Fitting a small binder to a prolyl isomerase

The site on this peptidyl-prolyl cis-trans isomerase from Geodermatophilaceae poses a mixed chemical problem. Aromatic and aliphatic side chains lie beside glycine-rich loops and charged groups, so a binder has to cover greasy surface without leaving polar atoms stranded away from water.

The target sequence: MGEKPEVPASEEPAPDELVVEDVVVGDGAEAVEGTTAEVKYVGAFYETGEEFDSSWNQGEDYTIPVPLGQGRVIPGFEQGIEGMQVGGRRVVTIPSDLGYGPSGQGPIPGDATLVFVIDLVEVVG

The starting design, a helical minibinder of 65 residues: QSVREVMEEFLSTLSEDERRLFYLFFGPEELEEEGLSEEEKLEILEDKMEYFKEFLEKQKKKKNQ

Modelled complex:
Amino acid sequence: MGEKPEVPASEEPAPDELVVEDVVVGDGAEAVEGTTAEVKYVGAFYETGEEFDSSWNQGEDYTIPVPLGQGRVIPGFEQGIEGMQVGGRRVVTIPSDLGYGPSGQGPIPGDATLVFVIDLVEVVG
Amino acid sequence: QSVREVMEEFLSTLSEDERRLFYLFFGPEELEEEGLSEEEKLEILEDKMEYFKEFLEKQKKKKNQ
């Protein structure tokens, strides 16, 4: 849990729906709508495993507050966090419809399938 | 000033790491909803930029503690 995860490349067809896989099921507070999840993440492209973003680059103690139920982050990221428990790690595979769509954003091309590995560090509220 | 020009100007004030975080908080589909005027799109963008500026201020306080 204290180590930055790596995302492998995949030769499998990209899923057309959100896929959530628990690597570690936490035993702490549950992230639900109306709370704020403090998370760490790595974001990578599904096919290549190439990282495009990571909170880990900011330091071991750096977390991102994600208010759940407010639409403040891309939909697949928020949906992947809901139901996690503190201490958990999830691999969330996000189809482009729940990510950056056909247009993409910045370094992310259109129609990209994304993989986020998300650690839930704390639930506030 | 167009929505694109406002967003590009804002992004130019951010570091590369900050831009990556902004992209997490800003899905493009909210501006691509059919029926939105340019003025309505700008209002949405301004709300997102304001939220993100506050987020950055909070994160700076964490690092300084």

All structures and binding outcomes here come from computer prediction, not from measurement. Each mutant is built on and compared with the template, meaning the best design so far, and substitutions are always in the binder.

1. Is a mutant with Leu21 to Asn and Tyr23 to Gln an improvement on the template? No, it is predicted to be a step backward. In the binder's second helix, Leu21 rests on target Ile64, while Tyr23 lies along the target's Gln105, Gly106 and Pro107. Small polar amides probably cover these surfaces poorly, but the mutant has no reliable modelled placement to confirm that.

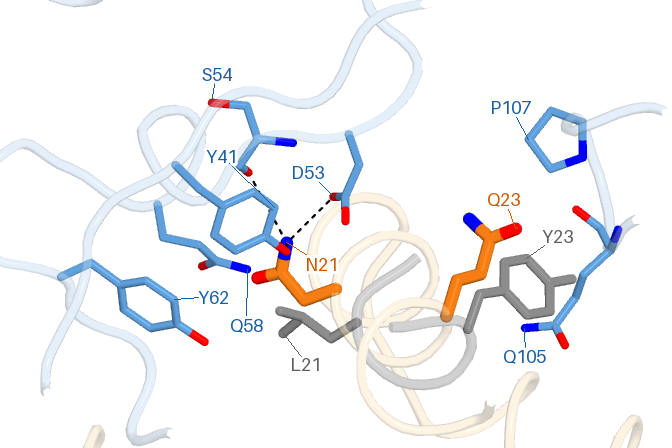
Tyr23 to Gln and Leu21 to Asn, with old side chains gray, new ones orange and target residues, including Tyr62, Gln105 and Pro107, blue. Each close-up shows one of several predicted models, with close polar atoms joined by dashes; the discussion ignores those that don't recur across predictions.

2. How does a mutant with Asp17 to Asn, Arg20 to Asn, Phe25 to Tyr and Asp47 to Glu fare? About equally, by prediction, so the template stays. Asn20 and Tyr25 gain hydrogen bonds to the target backbone at Phe52 and Pro65. However, Asn17 only leans on target Gln58 where Asp17 hydrogen-bonded, and positions 25 and 47 both let go of target Arg72. Gains and losses may cancel.

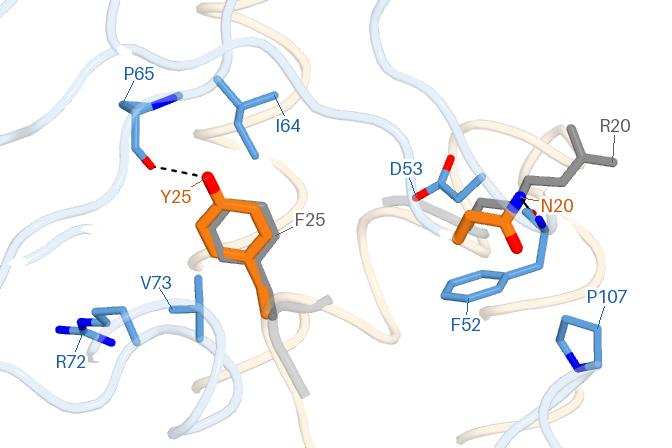
Phe25 to Tyr and Arg20 to Asn, with target Phe52, Asp53, Pro65 and Arg72.

3. Might Leu24 to Tyr, Lys48 to Tyr and Tyr51 to Ala weaken binding? Yes, much poorer binding is expected, and no dependable pose emerges. Leu24 sits in a pocket formed by the target's Tyr41, Ile74, Phe77 and Phe116, which may not accommodate a bulky ring with a hydroxyl. Alanine is also too short to replace Tyr51 against target Arg72. Either could outweigh removing Lys48's positive charge from beside that arginine.

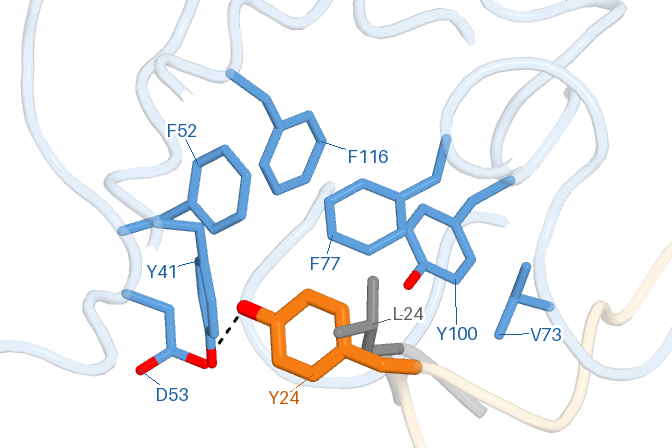
Leu24 to Tyr among target Tyr41, Phe77 and Phe116.

4. Do Gly27 to Ser and Asp47 to Glu improve on the template? Yes, an improvement is predicted, and this mutant becomes the template. Gly27, in the loop after the second helix, only grazes target Ile74, whereas serine hydrogen-bonds to the target's Gly99 backbone and touches its Tyr100. Glu47 preserves the salt bridge to target Arg72. Serine's new bond is a plausible cause, though neighboring contacts also rearrange and neither substitution is tested alone.

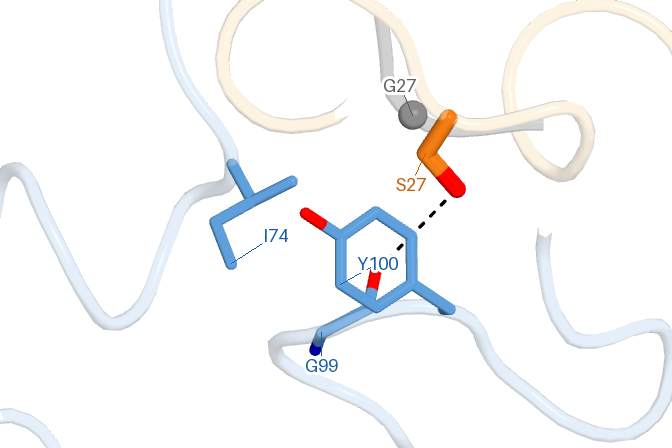
Gly27 to Ser beside target Ile74, Gly99 and Tyr100.

5. What becomes of binding with Arg20 to His, Tyr51 to Asp and Lys62 to Leu? It is predicted to be far worse. Positions 20 and 62 give up their salt bridges to target Asp53 and Glu38. Asp51 pairs with target Arg72, but the binder's Glu47 loses that same partner. The new charge pair thus seems merely to replace an old one, at the price of an aromatic contact.

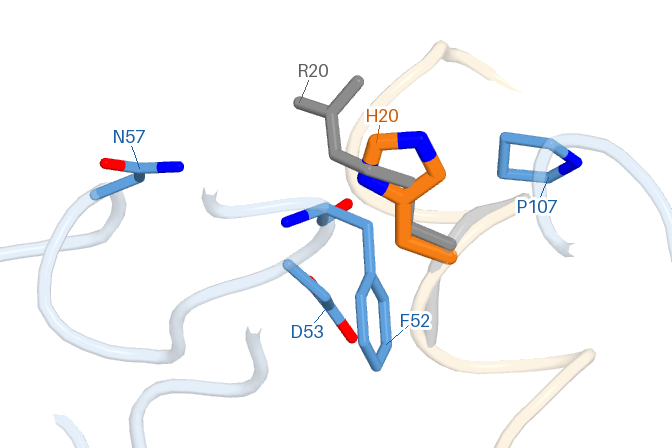
Arg20 to His near target Phe52 and Asp53.

6. Should we expect poorer binding from Leu21 to Glu, Leu24 to His, Glu29 to Asp and Gln59 to Tyr? Yes, far poorer, with no trustworthy pose predicted. Both leucines cover hydrophobic surface, where polar replacements would shed water for little return. The other substitutions disturb residues that touch target Tyr100 and Thr63, so the blame cannot be assigned to one position.

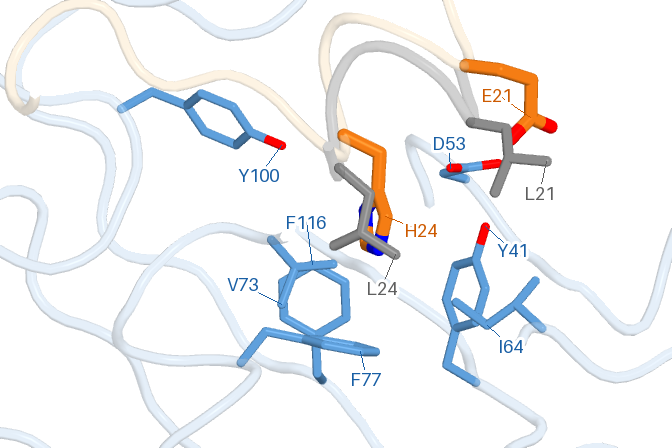
Leu24 to His and Leu21 to Glu, with target Tyr41, Ile64, Phe77 and Phe116.

7. Does combining Arg20 to Tyr, Leu21 to Ile, Tyr23 to Phe and Glu47 to Arg give a better binder? No, the prediction is a large step backward, without a credible pose. The changes at 21 and 23 are chemically mild, though shape may matter there. More conspicuously, Tyr20 cannot form a salt bridge with target Asp53, and Arg47 puts a positive charge where glutamate paired with target Arg72, which probably turns attraction into repulsion.

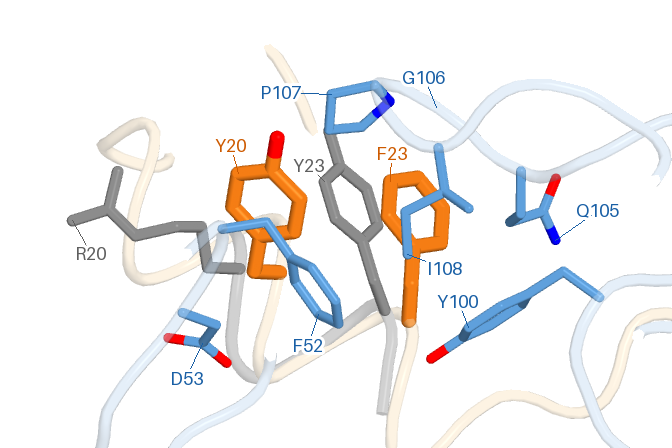
Tyr23 to Phe and Arg20 to Tyr, with target Asp53, Gln105 and Pro107.

8. How does the pairing of Leu21 to Arg and Gln59 to Ile compare? It fares worse in the prediction. Arg21 finds a salt bridge to target Asp53 and hydrogen bonds to target Tyr41 and Ser54, but abandons Ile64. In the fourth helix, Ile59 touches target Tyr62 and cannot keep glutamine's bond to the Thr63 backbone. The new polar contacts apparently do not repay those losses.

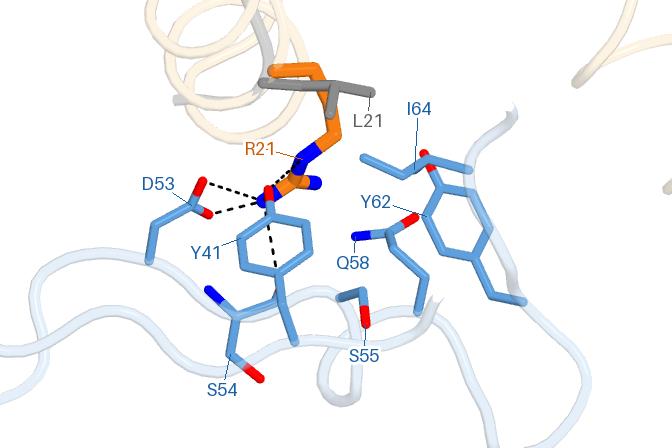
Leu21 to Arg among target Tyr41, Asp53, Ser54 and Ile64.

9. Might a mutant with Asp17 to Asn, Arg20 to Asn, Glu29 to Gln and Phe55 to Leu bind more poorly? No, it should bind better according to the prediction, and it becomes the template. Gln29 adds a hydrogen bond to the target's Gly99 backbone and removes a negative charge near its Asp97, which may help. Elsewhere contacts thin out: Asn17 loses the bond to target Gln58, Asn20 the salt bridge to Asp53, and Leu55 the contact with Ile64. The contacts explain the gain only partly.

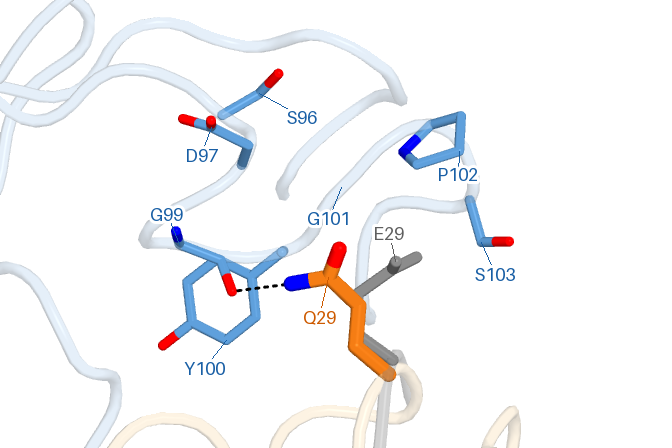
Glu29 to Gln beside target Asp97, Gly99, Tyr100 and Gly101.

10. Is the template improved by Asn17 to His, Leu21 to Glu, Glu47 to Asp and Lys63 to Glu? No, the computed result is worse. His17 and Glu21 hydrogen-bond to target Asp53 and Tyr62, and Asp47 still pairs with target Arg72. But Glu21 now holds a charge against the target's hydrophobic Ile64, and Glu63 loses lysine's bond to target Gln58. Those costs may dominate.

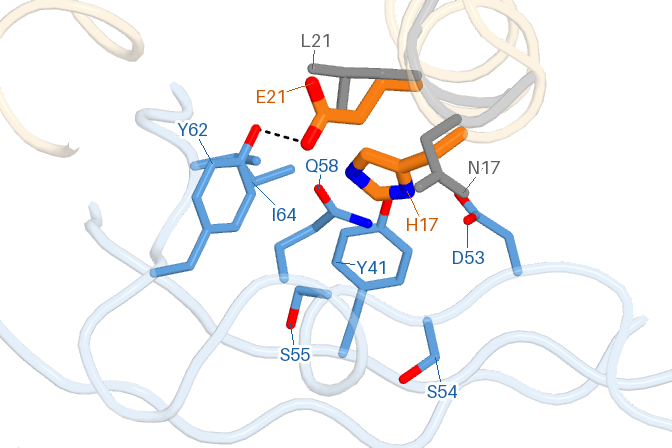
Leu21 to Glu and Asn17 to His, with target Asp53, Gln58, Tyr62 and Ile64.

11. What is the outlook for Phe25 to Leu, Pro28 to Glu, Glu47 to Asp and Gln59 to Leu? Weaker binding is predicted. Phe25 spans the target's Ile64, Arg72 and Val73, whereas the smaller leucine hardly reaches that patch. Leu59 stays against target Tyr62 but cannot hydrogen-bond to it or to Thr63. Asp47 keeps its salt bridge and Glu28 gains a backbone bond to target Gln105, apparently too little to compensate.

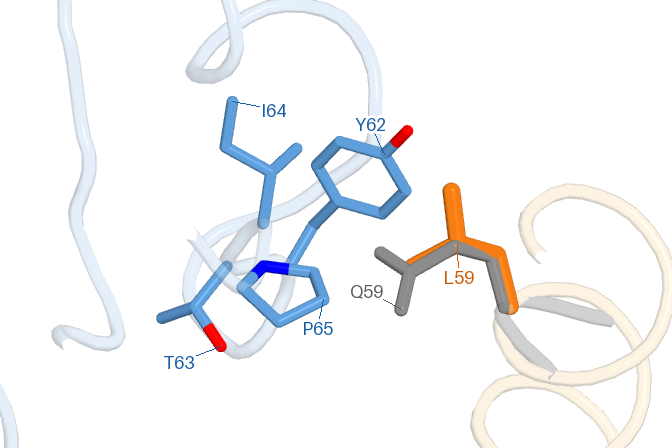
Gln59 to Leu beside target Tyr62 and Thr63.

12. Could Met7 to Lys, Glu33 to Arg and Leu56 to Ile cost binding strength? No, stronger binding is predicted, and all three enter the template. Met7, in the first helix, has no lasting target contact, but lysine's amino group reaches target Gln105 and forms a hydrogen bond. That is the only visible gain, although positions 33 and 56 could act indirectly through charge or the binder's fold.

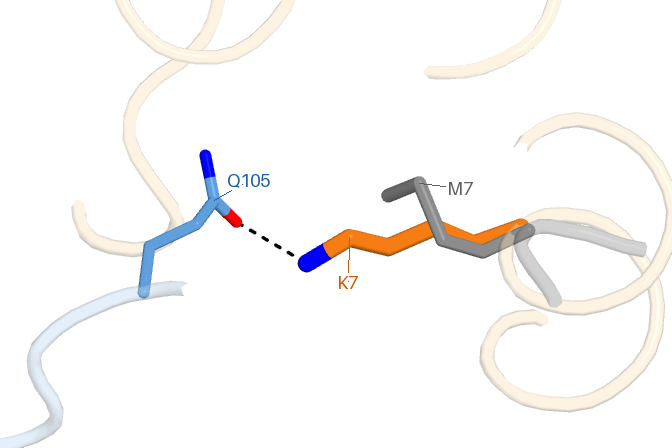
Met7 to Lys near target Gln105.

13. Is a mutant with Tyr23 to Lys, Phe26 to His, Gln29 to His and Glu32 to Leu a step forward? No, it is predicted to be far worse. The binder shifts on the target. Lys23 keeps the backbone bond to target Tyr100 but loses contact with Gly106. Positions 26, 29 and 32 lose their hydrogen bonds to the target's Gln105, Asp97, Gly99 and Ser103. Loosening so much of one target loop at once probably explains the drop.

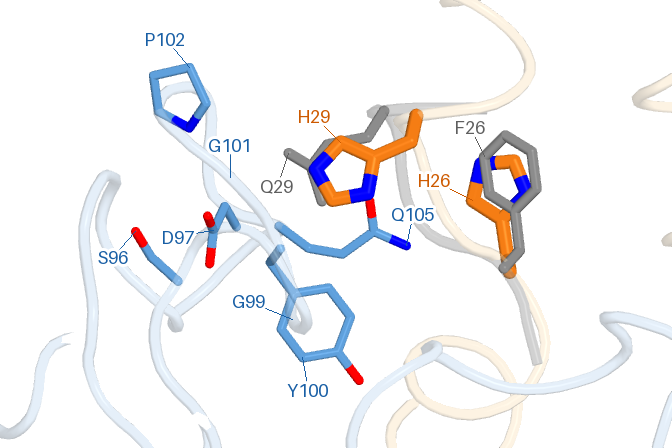
Gln29 to His and Phe26 to His, with target Asp97, Gly99, Tyr100 and Gln105.

14. How do Lys7 to His, Pro28 to Leu, Tyr51 to Asp and Lys58 to Glu fare together? Worse, the model predicts. The shorter His7 loses the bond to target Gln105, though Leu28 gains one through its backbone. Asp51 only brushes target Arg72, and the binder's Phe25 slips off that residue too, while position 58 stays clear of the target. As in mutant 5, aspartate looks a poor exchange for a ring that can lie against arginine.

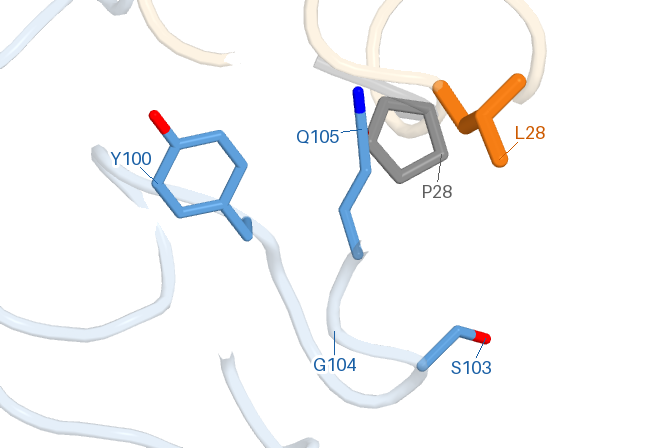
Pro28 to Leu near target Tyr100, Ser103 and Gln105.

15. Would Ser15 to Thr and Met49 to Ile be expected to weaken binding? No, predicted binding is similar, and the template is kept. Neither position, one in a loop and one in the fourth helix, holds a steady contact with the target before or after. Conservative changes away from the interface have little obvious way to matter.

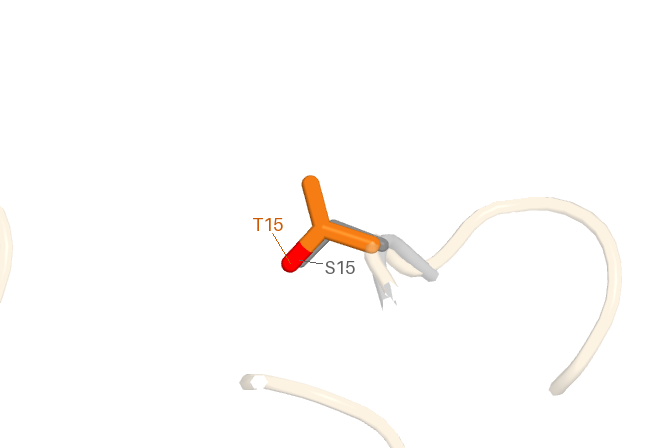
Ser15 to Thr, with no target residue close enough to be drawn.

16. Do Tyr23 to Glu, Phe26 to Arg, Ser27 to Asp and Gln59 to Glu make an improvement? No, they bring a large predicted setback. Glu23 and Asp27 hydrogen-bond to target Gln105, and Arg26 moves onto target Val73, Ile74 and Pro75. Yet position 27 loses its bond to target Gly99, and the binder's Leu24 loses its backbone bond to Ile74, suggesting a disturbed fit in the pocket. Glu59 also trades its hydrogen bonds for likely repulsion from target Glu38.

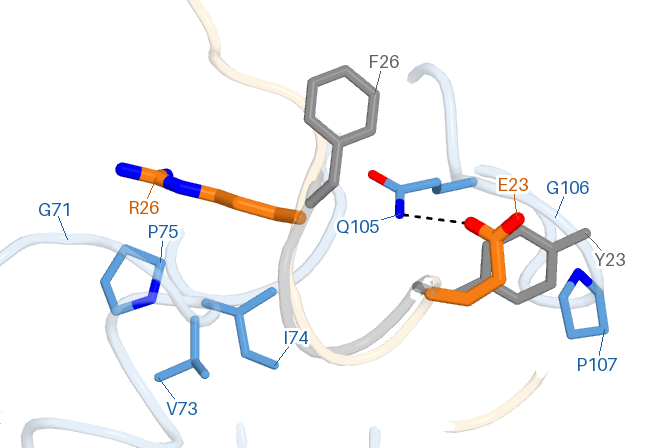
Tyr23 to Glu and Phe26 to Arg, with target Val73, Ile74, Gln105 and Pro107.

17. How does a mutant with Leu24 to His and Leu55 to Asn compare? It is predicted to fare far worse, and its placement is uncertain. Polar groups replace one leucine in the target's aromatic pocket and another against its Pro65. Every mutant that replaces Leu24 loses a reliable pose, which points to that position, although it is never changed alone.

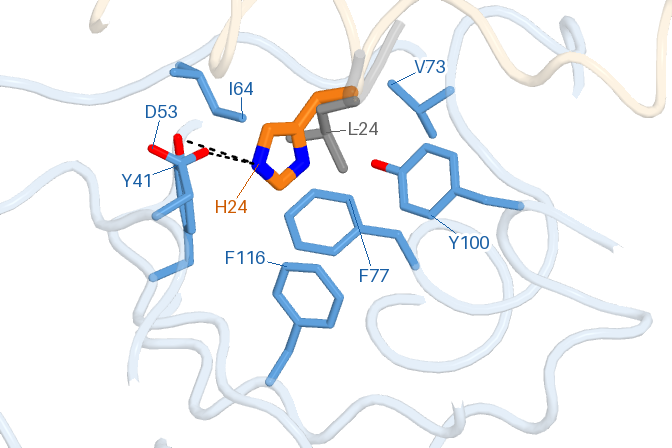
Leu24 to His among target Tyr41, Val73, Phe77 and Phe116.

18. Might Ser2 to Asn, Gln29 to Leu, Glu57 to Lys and Lys63 to Leu give poorer binding? No, better binding is expected, and the substitutions are kept. Leu29 gives up glutamine's hydrogen bonds and lies against target Asp97 and Gly101, while the binder's Pro28 gains contact with target Tyr100. Leu63 similarly exchanges a bond to target Gln58 for packing against Gln58 and Tyr62. Positions 2 and 57 make no steady contact. Covering surface may be worth more here than hydrogen bonds that water can also supply.

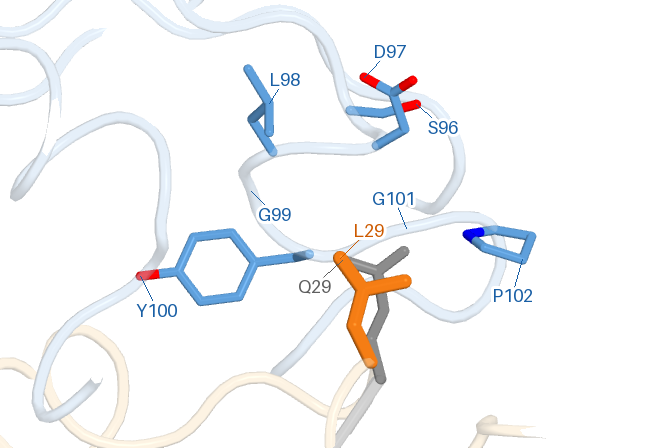
Gln29 to Leu beside target Asp97, Tyr100 and Gly101.

This mutant is the best overall, carrying the substitutions of mutants 4, 9, 12 and 18. It is predicted to bind far better than the starting design, with a confidently modelled interface.

The final sequence: QNVREVKEEFLSTLSENERNLFYLFFSPLELEREGLSEEEKLEILEEKMEYFKELIKKQKKKLNQ

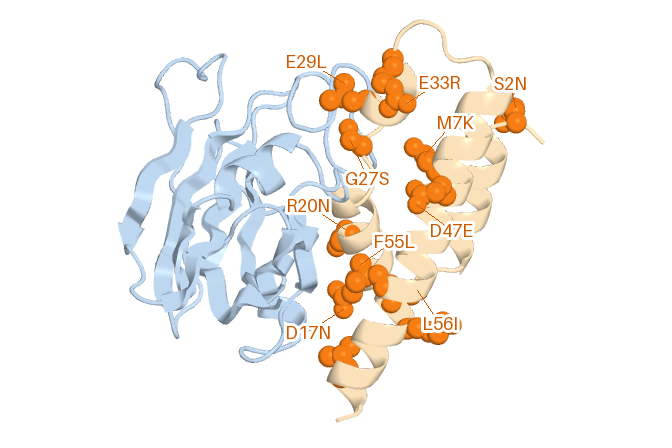
The final complex, with the target pale blue, the binder pale orange and side chains that differ from the start as orange spheres.

What does this target want? With the caveat that substitutions always come in groups, the predictions favor a hydrophobic center: the binder's Leu24 in the aromatic pocket, Leu21 on target Ile64, an aromatic ring at 25 over Ile64 and Val73, and Tyr23 along the loop from Gln105 to Pro107.

Around that center, they favor hydrogen-bonding side chains: Ser27 for the target's Gly99 backbone, Lys7 for its Gln105, and Gln59 for its Tyr62 and Thr63. Target Arg72 suits an acid at binder position 47 and tyrosine at 51, while target Glu38 suits lysine at 62. Leucines at 29, 55 and 63 fit the margins.

The predictions argue against polar or bulkier residues at 24, polar or charged ones at 21 and 23, and like charges facing the target's Arg72 or Glu38. New hydrogen bonds seldom seem to repay a disturbed hydrophobic center.